The starting design was a 74-residue minibinder that set two helices against a biotin/lipoyl-containing protein from Desulfobulbus. Every structure and binding outcome described here was predicted by computation, and none was measured.

Target sequence: MNAISRYKVTVDGITYHVQVEDETGEVSEVRRSDQPAAEGGASGKTVEVRTHLPGNIYEVLCAEGDRVKKGETVVILEAMKMESPIYATEDGVVKSVEVSKGQTVTAGQVLVTLG

Starting binder sequence: SPLERAVKRVKRIIENHLEENREEILALSEENVDELFKVMEEYYKRKLSPIEAKIAKEILEVKKEEVKKEIRSQ

The interface centered on two target methionines. Binder residues Asn21, Ile25, Leu28 and Leu36 surrounded Met80, while His17, Val39, Met40 and Tyr43 gathered around Met82. The second helix also covered target His52 and Leu53, and backbone hydrogen bonds and a salt bridge completed the site. This was the first working design, the best so far, on which each variant was built and against which it was judged.

## Variant 1: Positions 39 and 40

Val39Asn and Met40Leu changed two second-helix residues that touched target Met82, with Val39 also reaching Leu53. Predicted affinity fell. Both replacements still met Met82, but Asn39 missed Leu53, and binder His17 lost its Met82 contact. A polar amide probably suited this nonpolar patch poorly, though the branched leucine may have contributed.

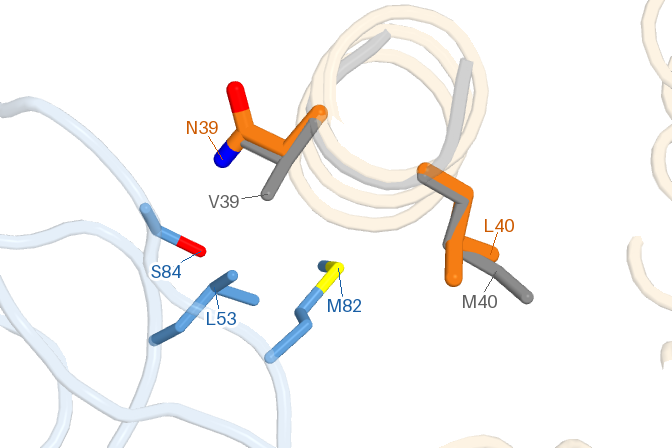
Val39Asn and Met40Leu near target Leu53, Met82 and Ser84, with old side chains gray, new ones orange and target residues blue. Dashes in these pictures mark polar contacts in a single prediction; some don't hold up in repeat predictions, and the text doesn't count them.

## Variant 2: Positions 17 and 21

His17Ile and Asn21Val altered the first helix. His17 had hydrogen-bonded to the backbone of target Met80 and touched Met82, while Asn21 lay against Met80. The pair was computed to be strongly unfavorable, and no reliable binding pose emerged. Isoleucine's side chain cannot form that hydrogen bond, and two beta-branched residues may also have strained the helix.

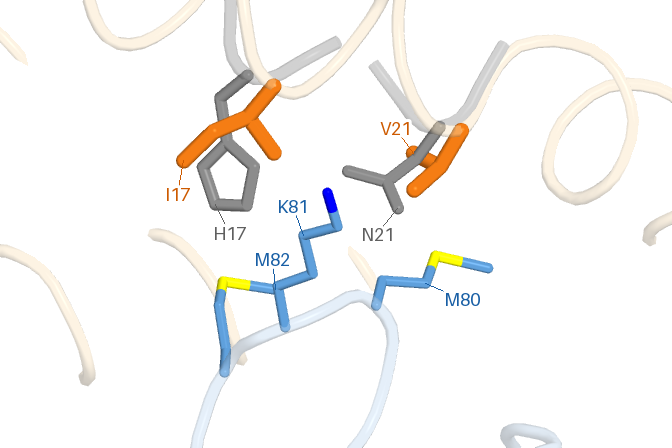
His17Ile and Asn21Val beside target Met80, Lys81 and Met82.

## Variant 3: Positions 20 and 24

Glu20Arg and Glu24Arg reversed two charges. Glu20 had formed the salt bridge with target Lys81, whereas Glu24 only grazed Met80. Predicted binding was reduced. Arg20 found no lasting partner, and Arg24 remained at the fringe of Met80. Placing positive charge near a lysine plausibly turned attraction into repulsion.

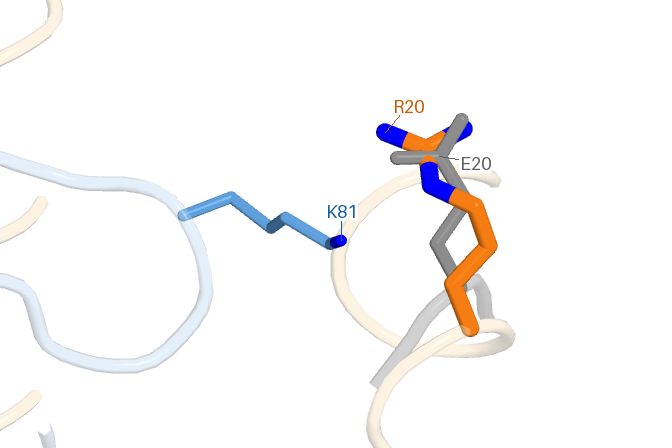
Glu20Arg with target Lys81.

## Variant 4: The first helix and loop

His17Asn, Glu20Pro, Asn21His and Leu28Trp replaced residues that together held target Met80, Lys81 and Met82. These swaps were expected to hurt badly. The binder could not be placed with confidence. Proline, which interrupts a helix's backbone hydrogen bonding, was a natural suspect, but its effect was not isolated.

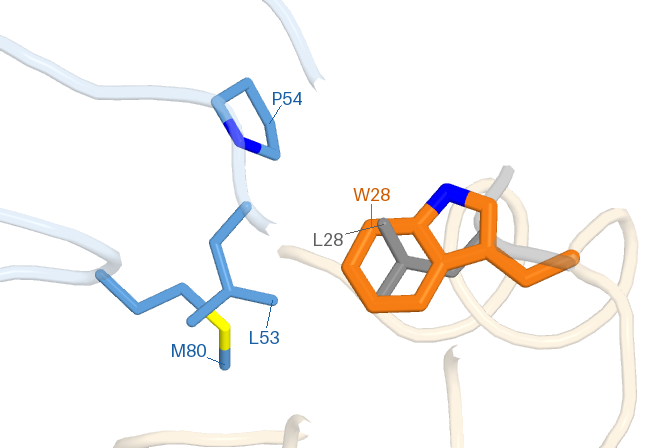
Leu28Trp near target Leu53, Pro54 and Met80.

## Variant 5: Three aromatics and a leucine

This variant combined Glu24Phe, Glu35Leu, Leu36Tyr and Arg46Tyr. On the target, Glu24 had brushed Met80, Glu35 touched His52, Leu36 bridged Leu53 and Met80, and Arg46 hydrogen-bonded to the Glu83 backbone. Predicted affinity fell sharply, with no dependable pose. Tyrosine may have been too bulky at the central position 36, and losing the arginine could have added to the cost.

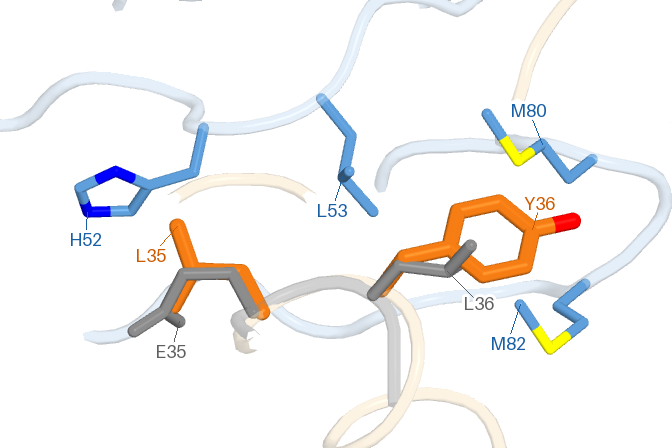
Leu36Tyr and Glu35Leu overlaid on the working design's pose, with target His52, Leu53, Met80 and Met82.

## Variant 6: Positions 25 and 46

Ile25Asp put a charge where isoleucine had rested on target Met80, and Arg46Lys replaced the partner of the Glu83 backbone. The combination was computed to be unfavorable. Neither new residue kept a stable contact. The binder shifted, bringing its Leu26 onto target Pro54 but parting Leu28 from Met80 and breaking Asn32's hydrogen bond to His52. Aspartate likely matched methionine poorly, and lysine may have lacked arginine's reach.

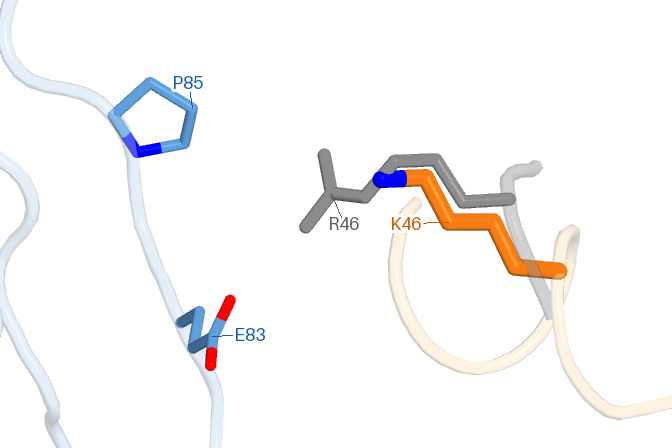
Arg46Lys beside target Glu83 and Pro85.

## Variant 7: Positions 17, 25, 28 and 46

His17Phe, Ile25Met and Leu28Lys changed three neighbors of target Met80, while Arg46Tyr changed the residue bonded to Glu83. Predicted binding was greatly reduced, and the binder's placement became uncertain. Removing two side chains that hydrogen-bonded to the target backbone was one possible cause, and adding a charge beside Met80 was another.

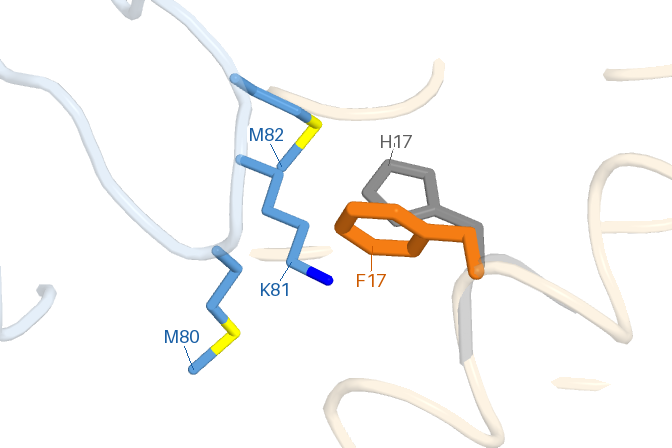
His17Phe overlaid on the working design's pose, with target Met80, Lys81 and Met82.

## Variant 8: Positions 28 and 32

Leu28Arg replaced a loop residue lying on target Met80, and Asn32Arg replaced a second-helix residue bonded to the His52 backbone. Together they were expected to hurt severely. No trustworthy pose remained to inspect, but two long, positive side chains may have been hard to accommodate beside this largely nonpolar surface.

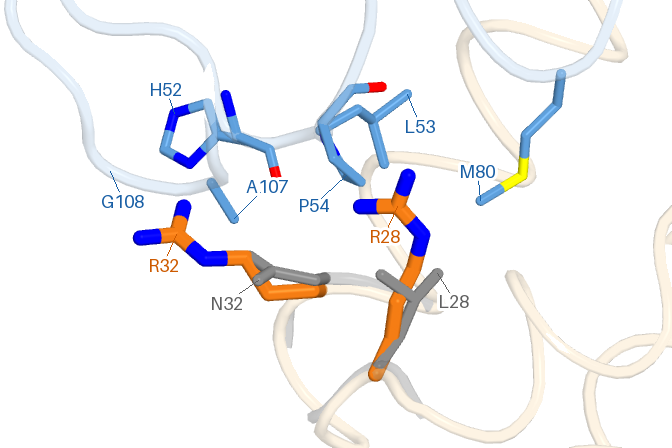
Leu28Arg and Asn32Arg overlaid on the working design's pose, near target His52, Leu53, Pro54 and Met80.

## Variant 9: Positions 32 and 43

Asn32Gln lengthened the amide bonded to target His52, and Tyr43Trp enlarged the ring resting on Met82. Predicted affinity rose, and both swaps entered the working design. Gln32 gave up the hydrogen bond and only skimmed target His52, Leu53 and Ala107. Trp43 stayed on Met82, and binder Glu35 gained contact with Leu53. The broader ring may have covered the methionine better, although neither swap was tested alone.

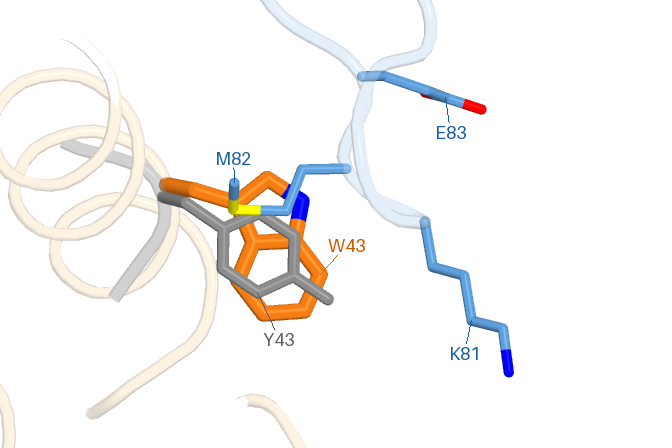
Tyr43Trp with target Lys81, Met82 and Glu83.

## Variant 10: Positions 8, 24, 35 and 39

Lys8Arg, Glu24Trp, Glu35His and Val39Met came together. Lys8 had no consistent target contact, Glu24 grazed Met80, Glu35 touched His52 and Leu53, and Val39 touched Leu53 and Met82. Predicted binding was improved, and all four were carried forward.

Trp24 now covered target Pro54, Ala79 and Met80, and Met39 added Ser84 to valine's contacts. His35 kept the same partners, and Arg8 remained unengaged. Binder His17 and Met40 gained packing against Met80, while Leu28 left it and lay on Pro54. The wider nonpolar coverage probably outweighed the loss of Glu20's salt bridge to target Lys81.

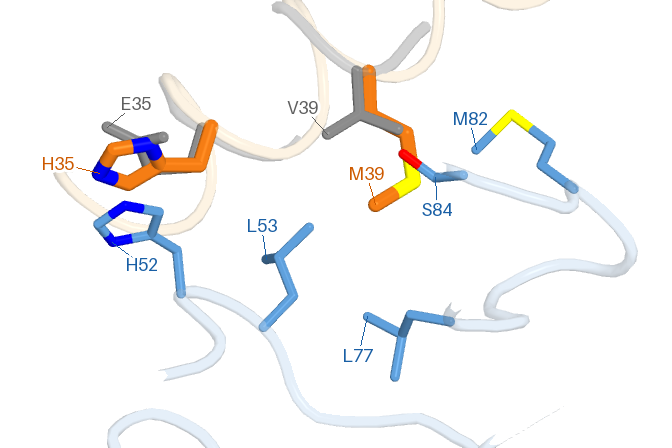
Val39Met and Glu35His near target His52, Leu53, Met82 and Ser84.

## Variant 11: Positions 24, 32, 35 and 43

Trp24Gln removed the ring spanning target Pro54, Ala79 and Met80. Gln32Asn and His35Glu restored starting residues near His52 and Leu53, and Trp43Tyr did so where tryptophan now touched both Met82 and Glu83. Predicted affinity fell steeply. In a shifted pose, Gln24 kept only Met80, Glu35 only His52 and Tyr43 only Met82, while Asn32 did not recover its hydrogen bond. Binder Asn21 and Leu28 gained contacts, apparently too little to offset the smaller side chains at 24 and 43.

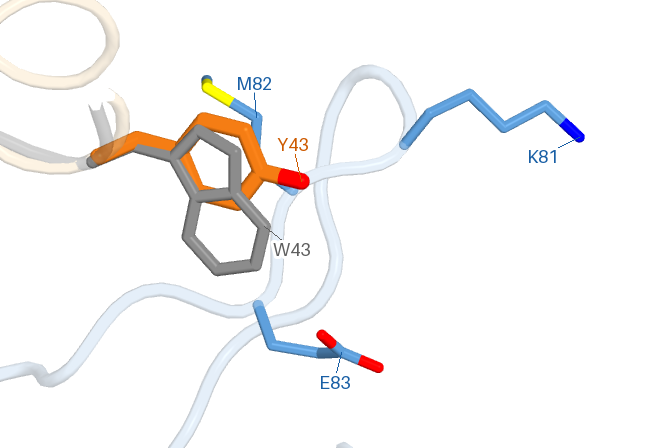
Trp43Tyr beside target Lys81, Met82 and Glu83.

## Variant 12: The loop and second helix

The swaps were Leu28Phe, Gln32Glu, Leu36His and Met40Ser. Leu28 had touched target Pro54, Gln32 made only light contacts, and Leu36 and Met40 together covered Leu53, Met80 and Met82. The set was computed to be highly unfavorable and yielded no convincing pose. Polar residues at 36 and 40 probably disrupted the hydrophobic center of the interface.

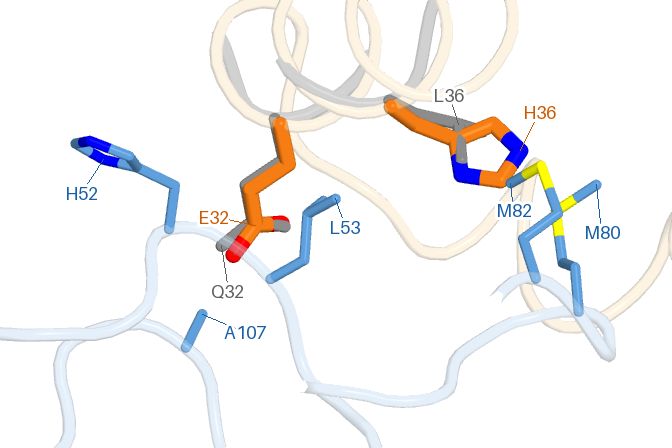
Leu36His and Gln32Glu overlaid on the working design's pose, near target His52, Leu53, Met80 and Met82.

## Variant 13: Positions 5, 35, 39 and 43

Arg5Lys, at a position without lasting target contact, accompanied His35Glu, Met39Asn and Trp43Tyr, whose old side chains spanned target His52, Leu53 and Met82 through Ser84. Predicted binding was reduced. Glu35 kept histidine's partners and binder Gln32 settled onto Leu53, but Asn39 held only Ser84 and Tyr43 lost Glu83. As in the first variant, asparagine at 39 missed Leu53, suggesting that this site preferred a nonpolar side chain.

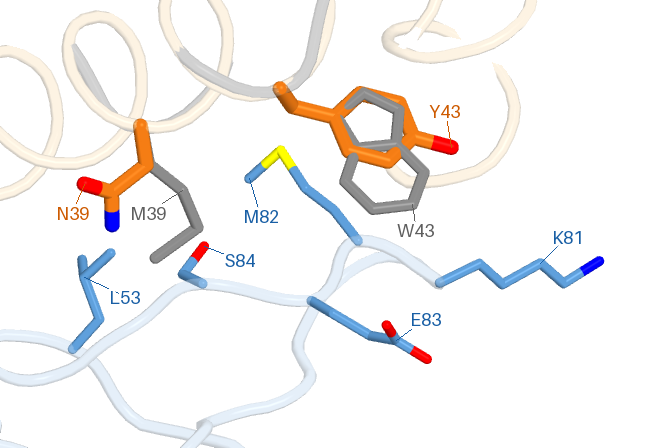
Met39Asn and Trp43Tyr with target Leu53, Met82, Glu83 and Ser84.

## Variant 14: Positions 17, 36, 39 and 46

His17Met and Arg46Lys replaced both residues bonded to the target backbone. Leu36Ala shrank the side chain on Leu53 and Met80, and Met39Phe enlarged the one on Leu53, Met82 and Ser84. The variant was expected to hurt. The binder moved and lost both hydrogen bonds, and Ala36 kept only Leu53. Phe39 additionally reached target Ala79 and Met80, perhaps filling the space leucine had vacated, and binder Tyr44 met Met82. This extra packing seemingly could not repay the losses.

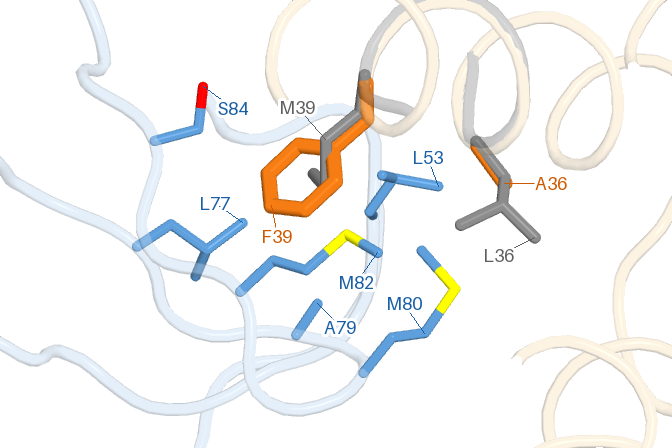
Met39Phe and Leu36Ala near target Leu53, Ala79, Met80, Met82 and Ser84.

## Variant 15: Positions 24 and 32

Trp24Glu returned glutamate to the site over target Pro54, Ala79 and Met80, while Gln32Lys changed a residue that skimmed His52, Leu53 and Ala107. Predicted affinity dropped markedly. The pose changed, with Lys32 resting on Ala107 and Glu24 hardly reaching Met80. Binder His17 and Met40 lost their packing on Met80, and Leu28 left Pro54. Trp24 may therefore have helped seat its neighbors, though the lysine could also have moved the binder.

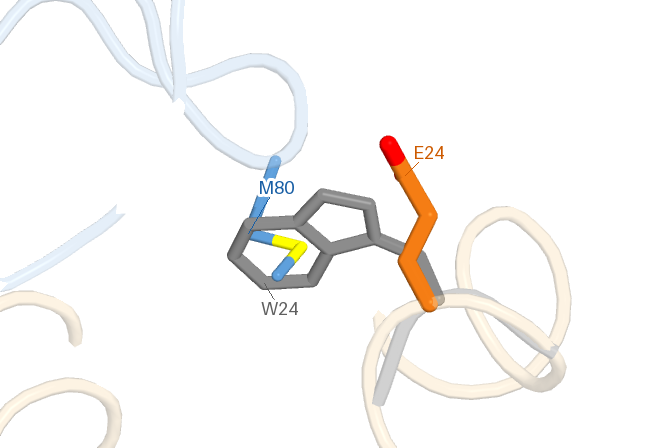
Trp24Glu beside target Met80.

## Variant 16: Two leucines

Gln32Leu and His35Leu replaced polar residues facing target His52 and Leu53, the first loosely and the second closely. The pair was computed to be very unfavorable. The binder repositioned, with Leu32 against Leu53 and Ala107 and Leu35 against His52 alone. These contacts did not explain so large a decline, though this edge may have preferred polar side chains.

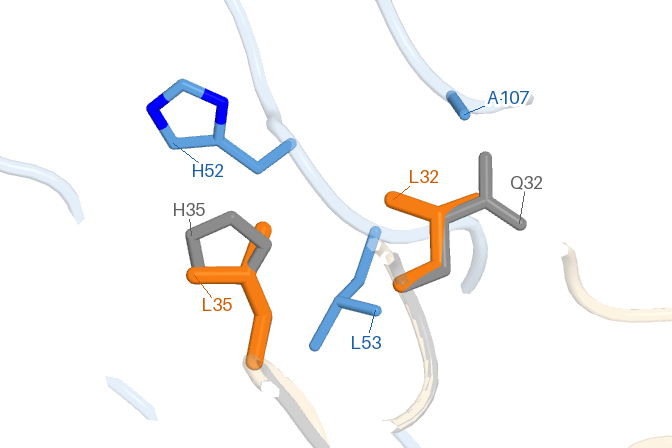
Gln32Leu and His35Leu with target His52, Leu53 and Ala107.

## Variant 17: Positions 17, 24, 28 and 46

His17Trp and Arg46Leu replaced the partners of the target's Met80 and Glu83 backbone, while Trp24Tyr and Leu28Ser shrank both residues on Pro54. Predicted binding was much reduced, leaving no credible pose. Lost hydrogen bonds and thinner coverage of Pro54 were both plausible causes.

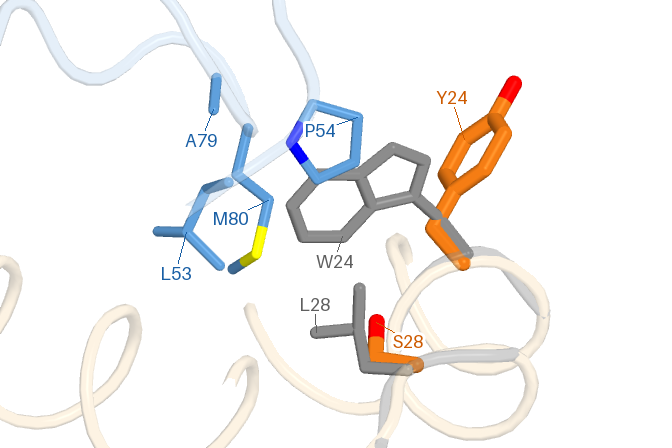
Trp24Tyr and Leu28Ser overlaid on the working design's pose, with target Leu53, Pro54, Ala79 and Met80.

## Variant 18: Along the second helix

Leu36Val, Met39Phe and Met40Leu reshaped the cluster over target Leu53, Met80 and Met82, and Arg46Asn shortened the residue reaching Glu83. These swaps were expected to hurt substantially, and the complex could not be modelled reliably. The cluster stayed nonpolar, so shape may have mattered as well as hydrophobicity, but the loss of Arg46 clouded that reading.

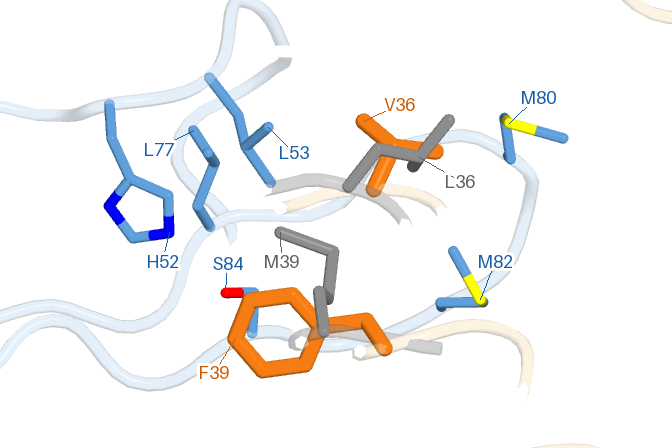
Met39Phe and Leu36Val near target Leu53, Met80, Met82 and Ser84.

## What the predictions favored

The best design was variant 10, with predicted binding far better than the start and a confidently modelled interface. It carried Lys8Arg, Glu24Trp, Asn32Gln, Glu35His, Val39Met and Tyr43Trp.

Final binder sequence: SPLERAVRRVKRIIENHLEENREWILALSEEQVDHLFKMMEEWYKRKLSPIEAKIAKEILEVKKEEVKKEIRSQ

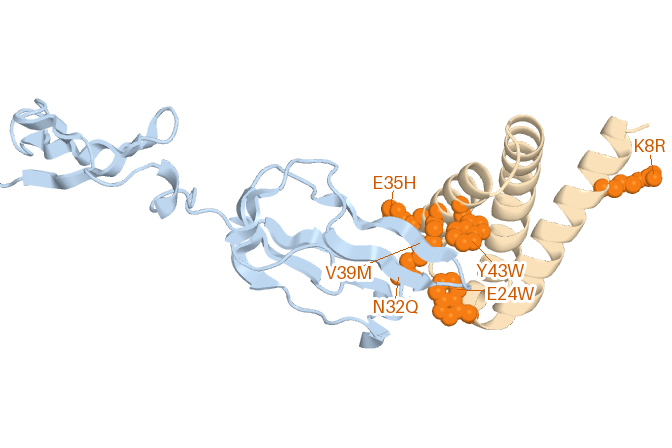
The final complex, with the target pale blue, the binder pale orange and side chains that differ from the start as orange spheres.

The predictions favored a closely fitted nonpolar surface around target Leu53, Met80 and Met82. On the binder, this meant leucine at 36 and flexible methionines at 39 and 40, flanked by broad tryptophan rings at 24 and 43. Asn21 and Ile25 completed the enclosure of Met80, and Leu28 covered Pro54. Polar residues were favored around this core: His17 and Arg46 for hydrogen bonds to the target backbone, and Gln32 and His35 beside target His52. The salt bridge to target Lys81 appeared dispensable.

Because swaps always came in groups, these preferences remained inferences. The predictions argued against polar or small residues at binder positions 36, 39 and 40, charges at 25 and 28, paired leucines at 32 and 35, and proline within the first helix. They also argued against shrinking the tryptophans or giving up the backbone hydrogen bonds, even in exchange for more packing elsewhere.